# Side-chain edits on a 78-residue minibinder against an anti-sigma factor antagonist

One aspartate stands out on this site: it is the only charged side chain that the target's helices contribute to a surface otherwise made of leucines, small residues and hydroxyl groups. The target is an anti-sigma factor antagonist from Planctomycetales, and the sequence shown may be one domain of it. The effects on binding reported here come from a computed score of the interface, and the structures are models too; nothing was measured.

Target sequence: MFQKTCQGTVHIISGSDAITSKSADELNAFLDECLSKGQPRIVLNLEQIPLLDSAGLTLLLDTSDRCAQRGGLLQLASPNSLCSDILRATGVGDSFEVFDNVTDAVRSFAR

Starting minibinder sequence: DERRRRRRESLELFEEIVEAGVEFRRAEERGDRELKLKARARMLRLRRESVSSGKEALFAVALRYARQLYRARAAAEQ

The two are predicted to dock like this:
Amino acid sequence: MFQKTCQGTVHIISGSDAITSKSADELNAFLDECLSKGQPRIVLNLEQIPLLDSAGLTLLLDTSDRCAQRGGLLQLASPNSLCSDILRATGVGDSFEVFDNVTDAVRSFAR
Amino acid sequence: DERRRRRRESLELFEEIVEAGVEFRRAEERGDRELKLKARARMLRLRRESVSSGKEALFAVALRYARQLYRARAAAEQ
Repeated sequence: MFQKTCQGTVHIISGSDAITSKSADELNAFLDECLSKGQPRIVLNLEQIPLLDSAGLTLLLDTSDRCAQRGGLLQLASPNSLCSDILRATGVGDSFEVFDNVTDAVRSFAR
Repeated sequence: DERRRRRRESLELFEEIVEAGVEFRRAEERGDRELKLKARARMLRLRRESVSSGKEALFAVALRYARQLYRARAAAEQ
């Protein structure tokens, strides 16, 4: 289950479900909505996300590419130790700036 | 490019290790000795491939993930 809020022009997506092939369609719907805007500014709050699988990681990479093509950015915040290890071990984390908390991720968009 | 290719390879390897780890745990639960031996053999092959490509950490993380994934599915069925 996922939900979206905004702080200014920054979209913050949160959830408590594992990001897997089962939940990826729901998450992608929120990401697609953000991508319909000018320069997408998205923070994915991983604080309550227990797991990431290969389908979830692929979605994050594809979304990051789509954001970058439009001059925007997808940021990751607050991964747990397993998700952090997965991002590091797969190399997927190299495509993101990963923040300890949502506030720092949102602040990173301030120019 | 080469960085994108290496990430794709790591994601594919991650998925294979997870599948083997889940299969192994399912075979243990069922008492299916033949399936357990096949899953173990697959896991050992994947470990050798991981070591040879410098991805020992990936292998360890994938097995930890498989264990937690299997436990989560068992809990949800209660």

The aspartate is target D85. Around it lie L82, I86, A89 and T90, with S54, L57 and L61 on neighbouring helical surface and P50 to D53 in a loop. The starting binder met this site with helices 1 and 3. From helix 1, R7 reached L61, G91 and S95, L11 and F14 covered the S54/L57/I86/T90 area, and E15 hydrogen-bonded to S54. From helix 3, L58 and V61 lay against the I86/A89 side, R64 formed a salt bridge with D85, and Y65 covered L51 to D53. This design was the first lead.

## R4K/S10Q/A57D

This mutant combined edits at the binder's helix 1 (R4K, S10Q) and helix 3 (A57D), and it ranked about level with the current lead, which was kept. R4 had only grazed target D65, and K4 made no lasting contact. S10 had rested on T90; the longer Q10 touched it only lightly. D57 gained a salt bridge with target R88, where A57 had merely brushed A89. The new charge pair may have offset the weaker contact at T90, but the edits were not separated.

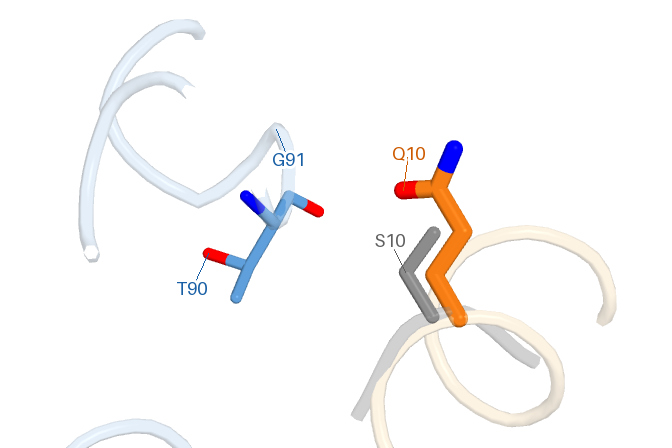
Close-up of S10Q near target T90 and G91, with the old side chain in gray, the new one in orange and the target's residues in blue. Only one of the repeated predictions is pictured each time, with dashes for its possible hydrogen bonds; only those that persist from model to model count as bonds in the text.

## L11M/R64D/Y65F

The mutant carrying these three edits ranked worse than the current lead, which stayed in place. In the lead, binder L11 sat against target S54, L57 and T90, R64 paired with D85, and Y65 covered L51, L52 and D53. The mutant's placement was not modelled reliably, so its new contacts cannot be described. R64D put a negative charge where the lead had faced D85 with a positive one, a likely handicap, though the other two edits could also have contributed.

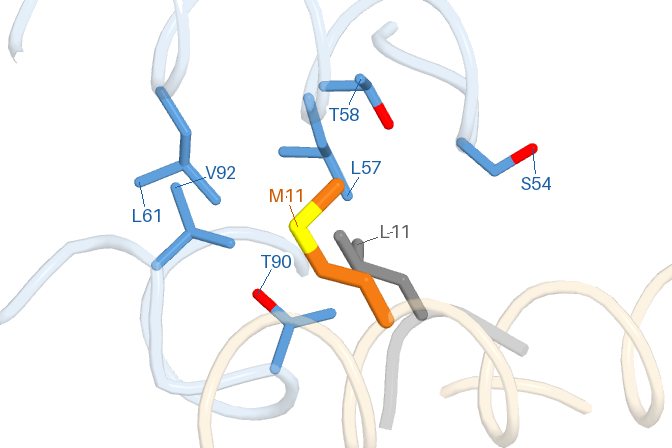
Close-up of L11M with target residues S54, L57, T58, L61, T90 and V92.

## E15K/K55L/Y65A

This mutant ranked far better than the current lead in predicted binding and replaced it. On helix 1, K15 lay against target S54, to which E15 had hydrogen-bonded. On helix 3, L55 touched the target no more than K55 had, and A65 kept only light contact with L51, L82 and I86 in place of the tyrosine's broader cover. Elsewhere, F14 now also reached S54 and L57, and Q68 met L51. Removing the bulky Y65 may have let its neighbours settle closer, but no mutant tested that edit alone.

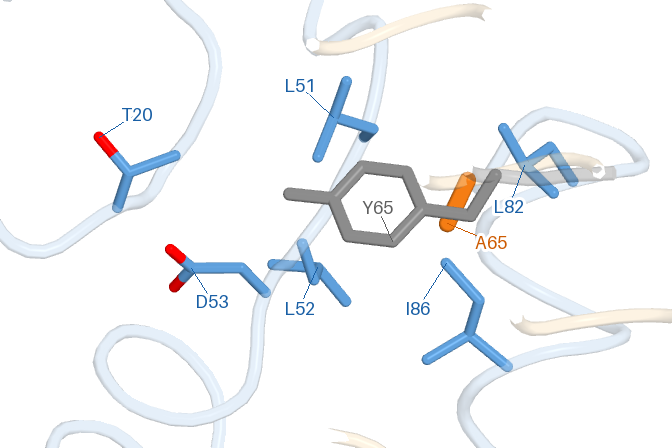
Close-up of Y65A with target residues T20, L51, L52, D53, L82 and I86.

## R4E/L11Q/R64H

Against the new lead, this mutant ranked far worse and was dropped. Binder R4 had no lasting contact to lose. L11 had been resting on target L57, T90 and V92, and R64 had covered L82 while pairing with D85. The model gave no trustworthy position for the mutant, so the fate of these contacts is unknown. A plausible reason is that polar Q11 suits the greasy L57 and V92 poorly; the loss of arginine at 64 is an equally open explanation.

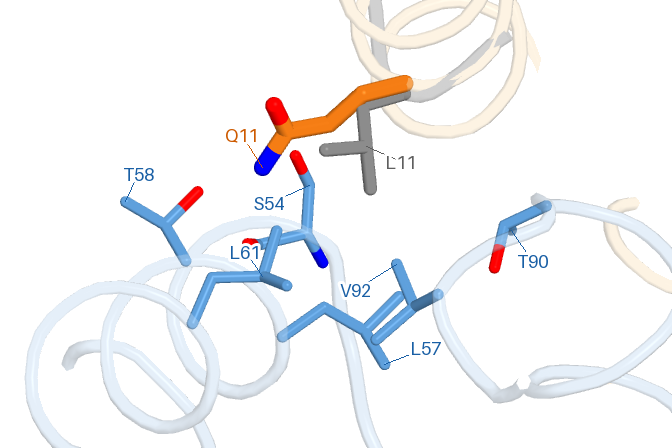
Close-up of L11Q, laid onto the earlier design's pose, with target residues S54, L57, T58, L61, T90 and V92.

## K15I/V61L/L69F

This mutant ranked far worse in the computed comparison, and the current lead was retained. K15 had contacted target S54 from helix 1. On helix 3, V61 had filled the space beside D85, I86 and A89, while L69 had only skimmed T20 and L51. Again the mutant had no dependable pose. The larger side chains at 61 and 69 may have been hard to fit, but the contacts cannot confirm it or single out an edit.

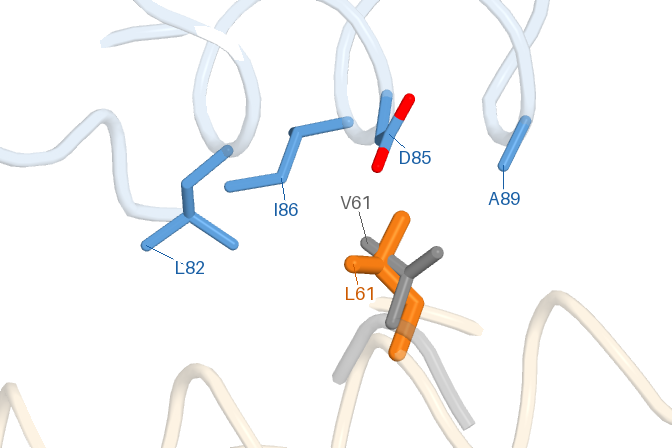
Close-up of V61L with target residues L82, D85, I86 and A89.

## R3L/R4Y/Q68F

This mutant ranked worse than the current lead, which remained the basis for further edits. L3 lost the slight touch R3 had made on target D94, and Y4, like R4, found no lasting partner. On helix 3, F68 covered P50 as well as L51, and the neighbouring L69 also settled on L51. Contact at this loop therefore grew while the predicted ranking fell. The contacts do not explain why.

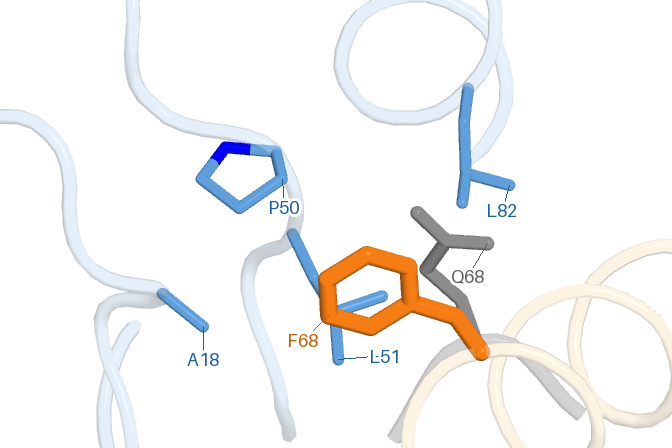
Close-up of Q68F with target residues A18, P50, L51 and L82.

## R64D/Q68D/L69W

This helix 3 mutant ranked far worse, leaving the current lead unchanged. D64 only brushed target L82 and lost the salt bridge that R64 had made with D85. D68 moved from L51 to L82, and W69 gained a firmer hold on L51 than L69 had. Two added acids near D85 probably brought unfavourable charge, which the extra tryptophan contact did not make up for in the prediction.

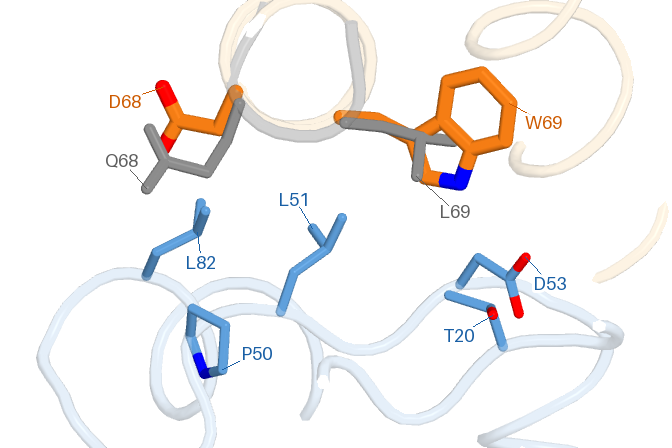
Close-up of Q68D and L69W with target residues T20, P50, L51, D53 and L82.

## L11I/L58V/V61I

This mutant, which exchanged one aliphatic side chain for another at three positions, ranked about the same as the current lead, and the lead was not replaced. I11 gave up target L57 and T90 but kept V92 and gained S54. V58 held A89 and let go of T90, while I61 stayed on D85 and I86 without A89. All three sites remained greasy and similar in size, which may be why these small shifts cost little.

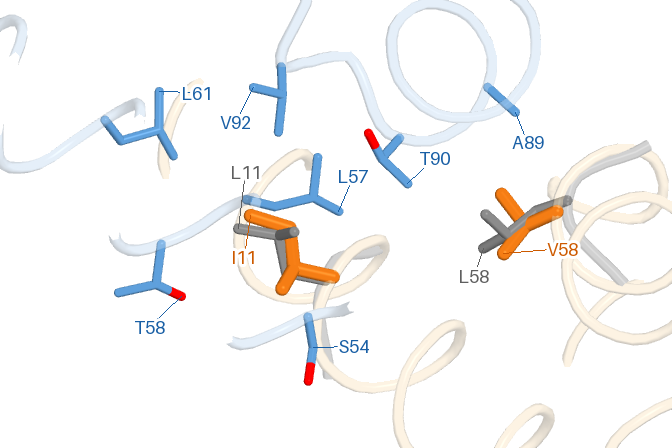
Close-up of L11I and L58V with target residues S54, L57, T58, L61, A89, T90 and V92.

## L11R/F14Y/K15Y

With all three edits on helix 1, this mutant ranked far worse, so the current lead stood. R11 rested on target L61 and V92 but no longer on L57 or T90. Y14 kept every contact of F14 and added a hydrogen bond to the backbone of L52, while Y15 still met S54. R7, though unedited, lost L61 and V92. Crowding or charge from R11 next to R7 is a possible cause, but the tyrosines were not tested separately.

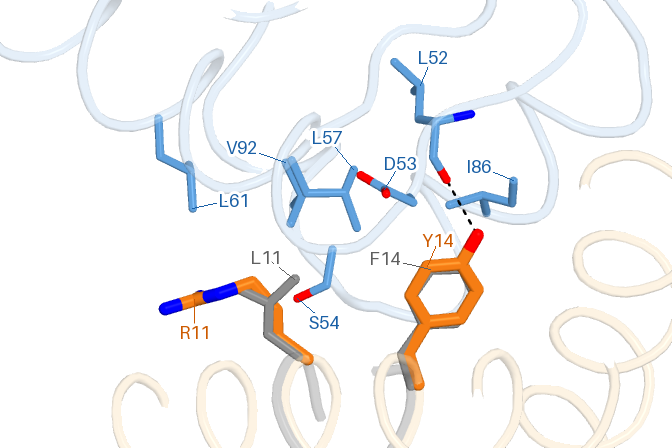
Close-up of F14Y and L11R with target residues L52, D53, S54, L57, L61, I86 and V92.

## R7Q/L11Q/A65F

This mutant ranked far worse, and the current lead was kept. R7 had covered target L61, G91 and V92 and hydrogen-bonded to S95; L11 had sat on L57, T90 and V92; A65 had made only light contacts. No reliable pose emerged for the mutant. Two polar glutamines in place of a long arginine and a greasy leucine may have weakened the predicted hold of helix 1, with F65 adding bulk on helix 3.

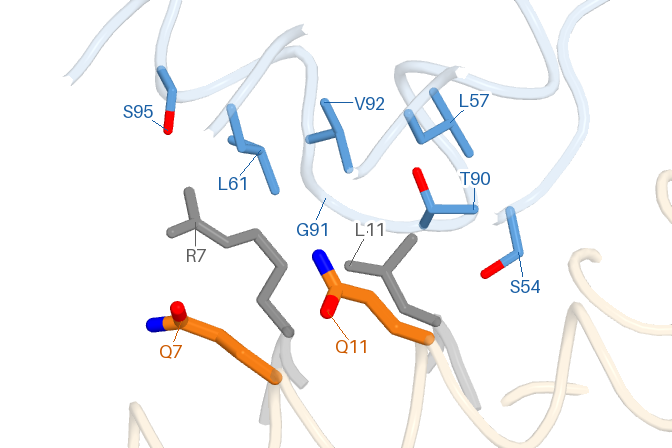
Close-up of R7Q and L11Q, laid onto the earlier design's pose, with target residues S54, L57, L61, T90, G91, V92 and S95.

## S10A/L11I/Q68R

This mutant ranked better than the current lead and took its place. On helix 1, A10 kept the contact with target T90, and I11 exchanged L57 and T90 for S54 while holding V92. On helix 3, R68 retained L51, added L82 and hydrogen-bonded to the backbone of P50. The longer, polar R68 made the clearest gain in contacts, so it may have helped, though the three edits were scored together.

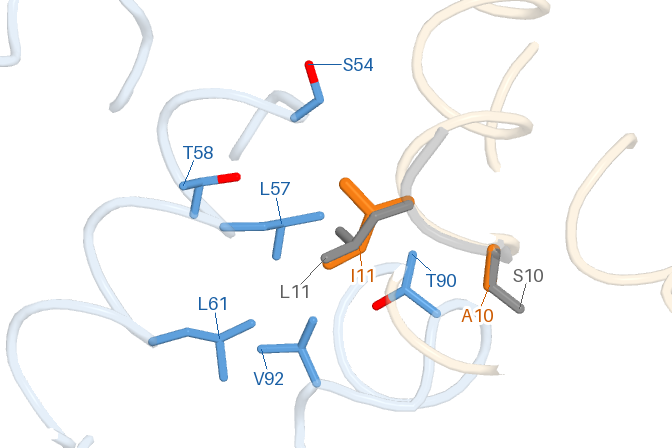
Close-up of L11I and S10A with target residues S54, L57, T58, L61, T90 and V92.

## R7D/R64H/L69M

This mutant ranked worse than the new lead, which was retained. D7 kept target L61 but lost G91, V92 and the hydrogen bond to S95. H64 still covered L82 without the salt bridge to D85, and M69 settled on L51. R4 and R8 picked up salt bridges with D65 and D62, and R4 also hydrogen-bonded to S95, but R68 lost L51 and the P50 backbone. The loss of two arginines from the interface probably outweighed the new charge pairs.

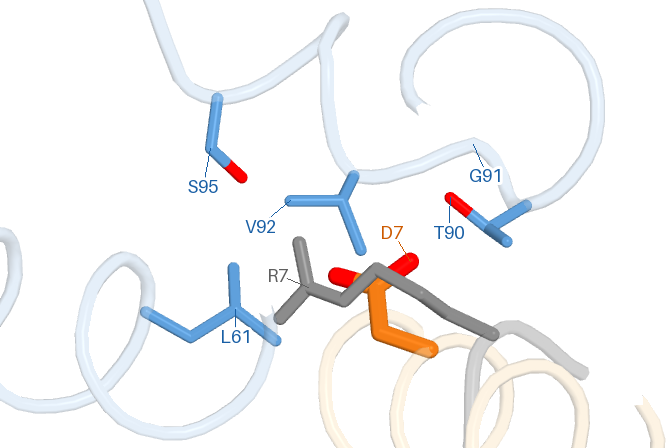
Close-up of R7D with target residues L61, T90, G91, V92 and S95.

## F14V/V61H/R68W

This mutant ranked far worse in predicted binding, and the current lead held. V14 kept target D53 and S54 but lost L57, I86 and T90, as expected of a smaller side chain. H61 kept D85 and lost I86. W68 stayed on P50 and L51 and reached A18, without R68's hydrogen bond or its contact with L82. K15 also came away from S54. The shrunken greasy contact around I86 is a likely contributor.

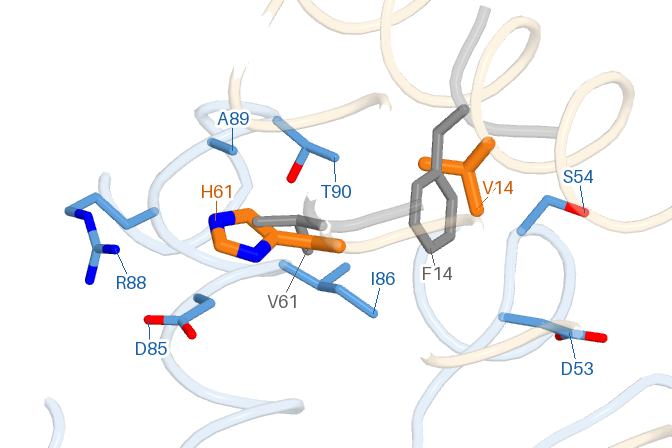
Close-up of F14V and V61H with target residues D53, S54, D85, I86, R88, A89 and T90.

## F14H/V51R/R73E

This mutant ranked about level with the current lead, which was not replaced. H14 kept target D53, L57, I86 and T90, lost S54, and hydrogen-bonded to the backbone of L52. R51, on helix 2, touched nothing lasting, as V51 had not, while E73 on helix 3 formed a new salt bridge with K22. L58 lost T90. Histidine is also a flat aromatic ring, which may explain how it held most of phenylalanine's contacts.

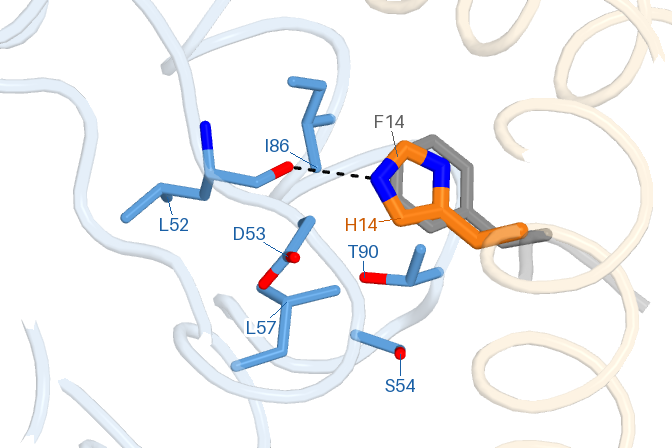
Close-up of F14H with target residues L52, D53, S54, L57, I86 and T90.

## R7K/F14M/L58F

This mutant ranked far worse, and the current lead was carried on. K7 reproduced all of R7's contacts, including the hydrogen bond to target S95. M14 lost S54 and T90, while F58 remained on A89 and T90. R4 and R8 gained salt bridges with D65 and D62, and I11 reached L57. Losing the aromatic ring at 14 is one candidate cause, but the listed contacts do not account for so large a drop.

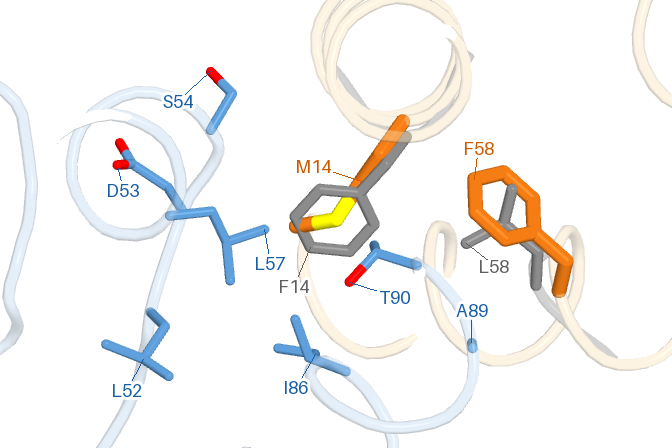
Close-up of F14M and L58F with target residues L52, D53, S54, L57, I86, A89 and T90.

## K15V/R64K/R68A

This mutant ranked far worse, and the current lead again stayed. V15 only grazed target S54. K64 kept its positive charge but made just slight contact with L82 and D85, and A68 lost the hydrogen bond to the P50 backbone and most of its hold on L51 and L82. I11 and F14 also parted from S54. Three shorter side chains in one mutant probably left this edge thinly covered.

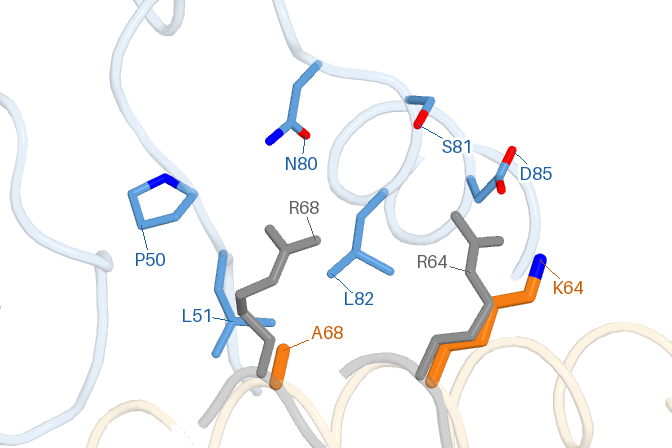
Close-up of R68A and R64K with target residues P50, L51, N80, S81, L82 and D85.

## The final design

The best design overall was the S10A/L11I/Q68R mutant, which also carried E15K/K55L/Y65A. It ranked far better than the starting design, and its interface was modelled with confidence.

Final minibinder sequence: DERRRRRREAIELFKEIVEAGVEFRRAEERGDRELKLKARARMLRLRRESVSSGLEALFAVALRAARRLYRARAAAEQ

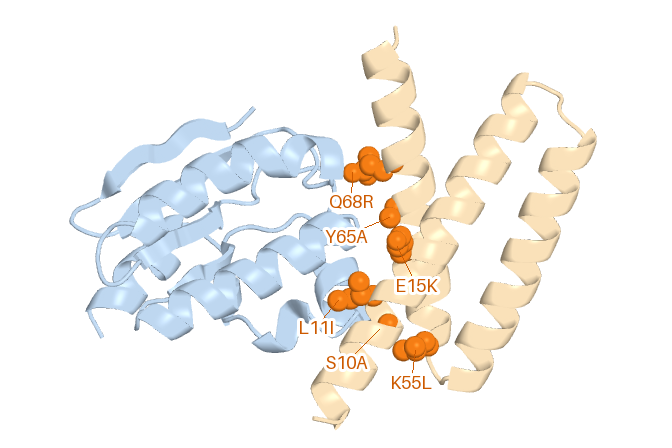
The whole final complex, with the target in pale blue, the binder in pale orange and the side chains that differ from the start as orange spheres.

## What this target wants from a binder

The predictions favor two helices that together surround the target's I86 and T90 with greasy side chains and place arginines at the rim. On helix 1, position 11 favors leucine or isoleucine; the mutants with methionine, glutamine or arginine there all ranked lower, always alongside other edits. Position 14 favors an aromatic ring. Phenylalanine served throughout and histidine held level, while valine and methionine appeared only in mutants that ranked far worse. So did tyrosine, whose own contacts were intact, so its case remains open.

On helix 3, position 61 favors valine or isoleucine beside D85 and I86, and position 58 leucine or valine against A89. Leucine or histidine at 61, and phenylalanine at 58, came only with large predicted losses. Position 65 appears to favor a small alanine, although its gain was shared with E15K and K55L.

Arginine is the favored choice at 64, where it pairs with D85; aspartate, histidine and even lysine fell in rank, each in company. Arginine at 7 is also best kept, since glutamine, aspartate and lysine all came with losses, though lysine's contacts looked the same. At 68, arginine suits the P50 backbone and L51, whereas the aspartate, alanine and large aromatic versions fared worse.

The main things to avoid are acids facing D85, polar side chains at 11, and judging an edit by added contact alone: larger side chains at 68 and 69 gained contacts in mutants that nonetheless ranked lower. Because edits were always scored in groups, each preference is a predicted tendency rather than an isolated effect.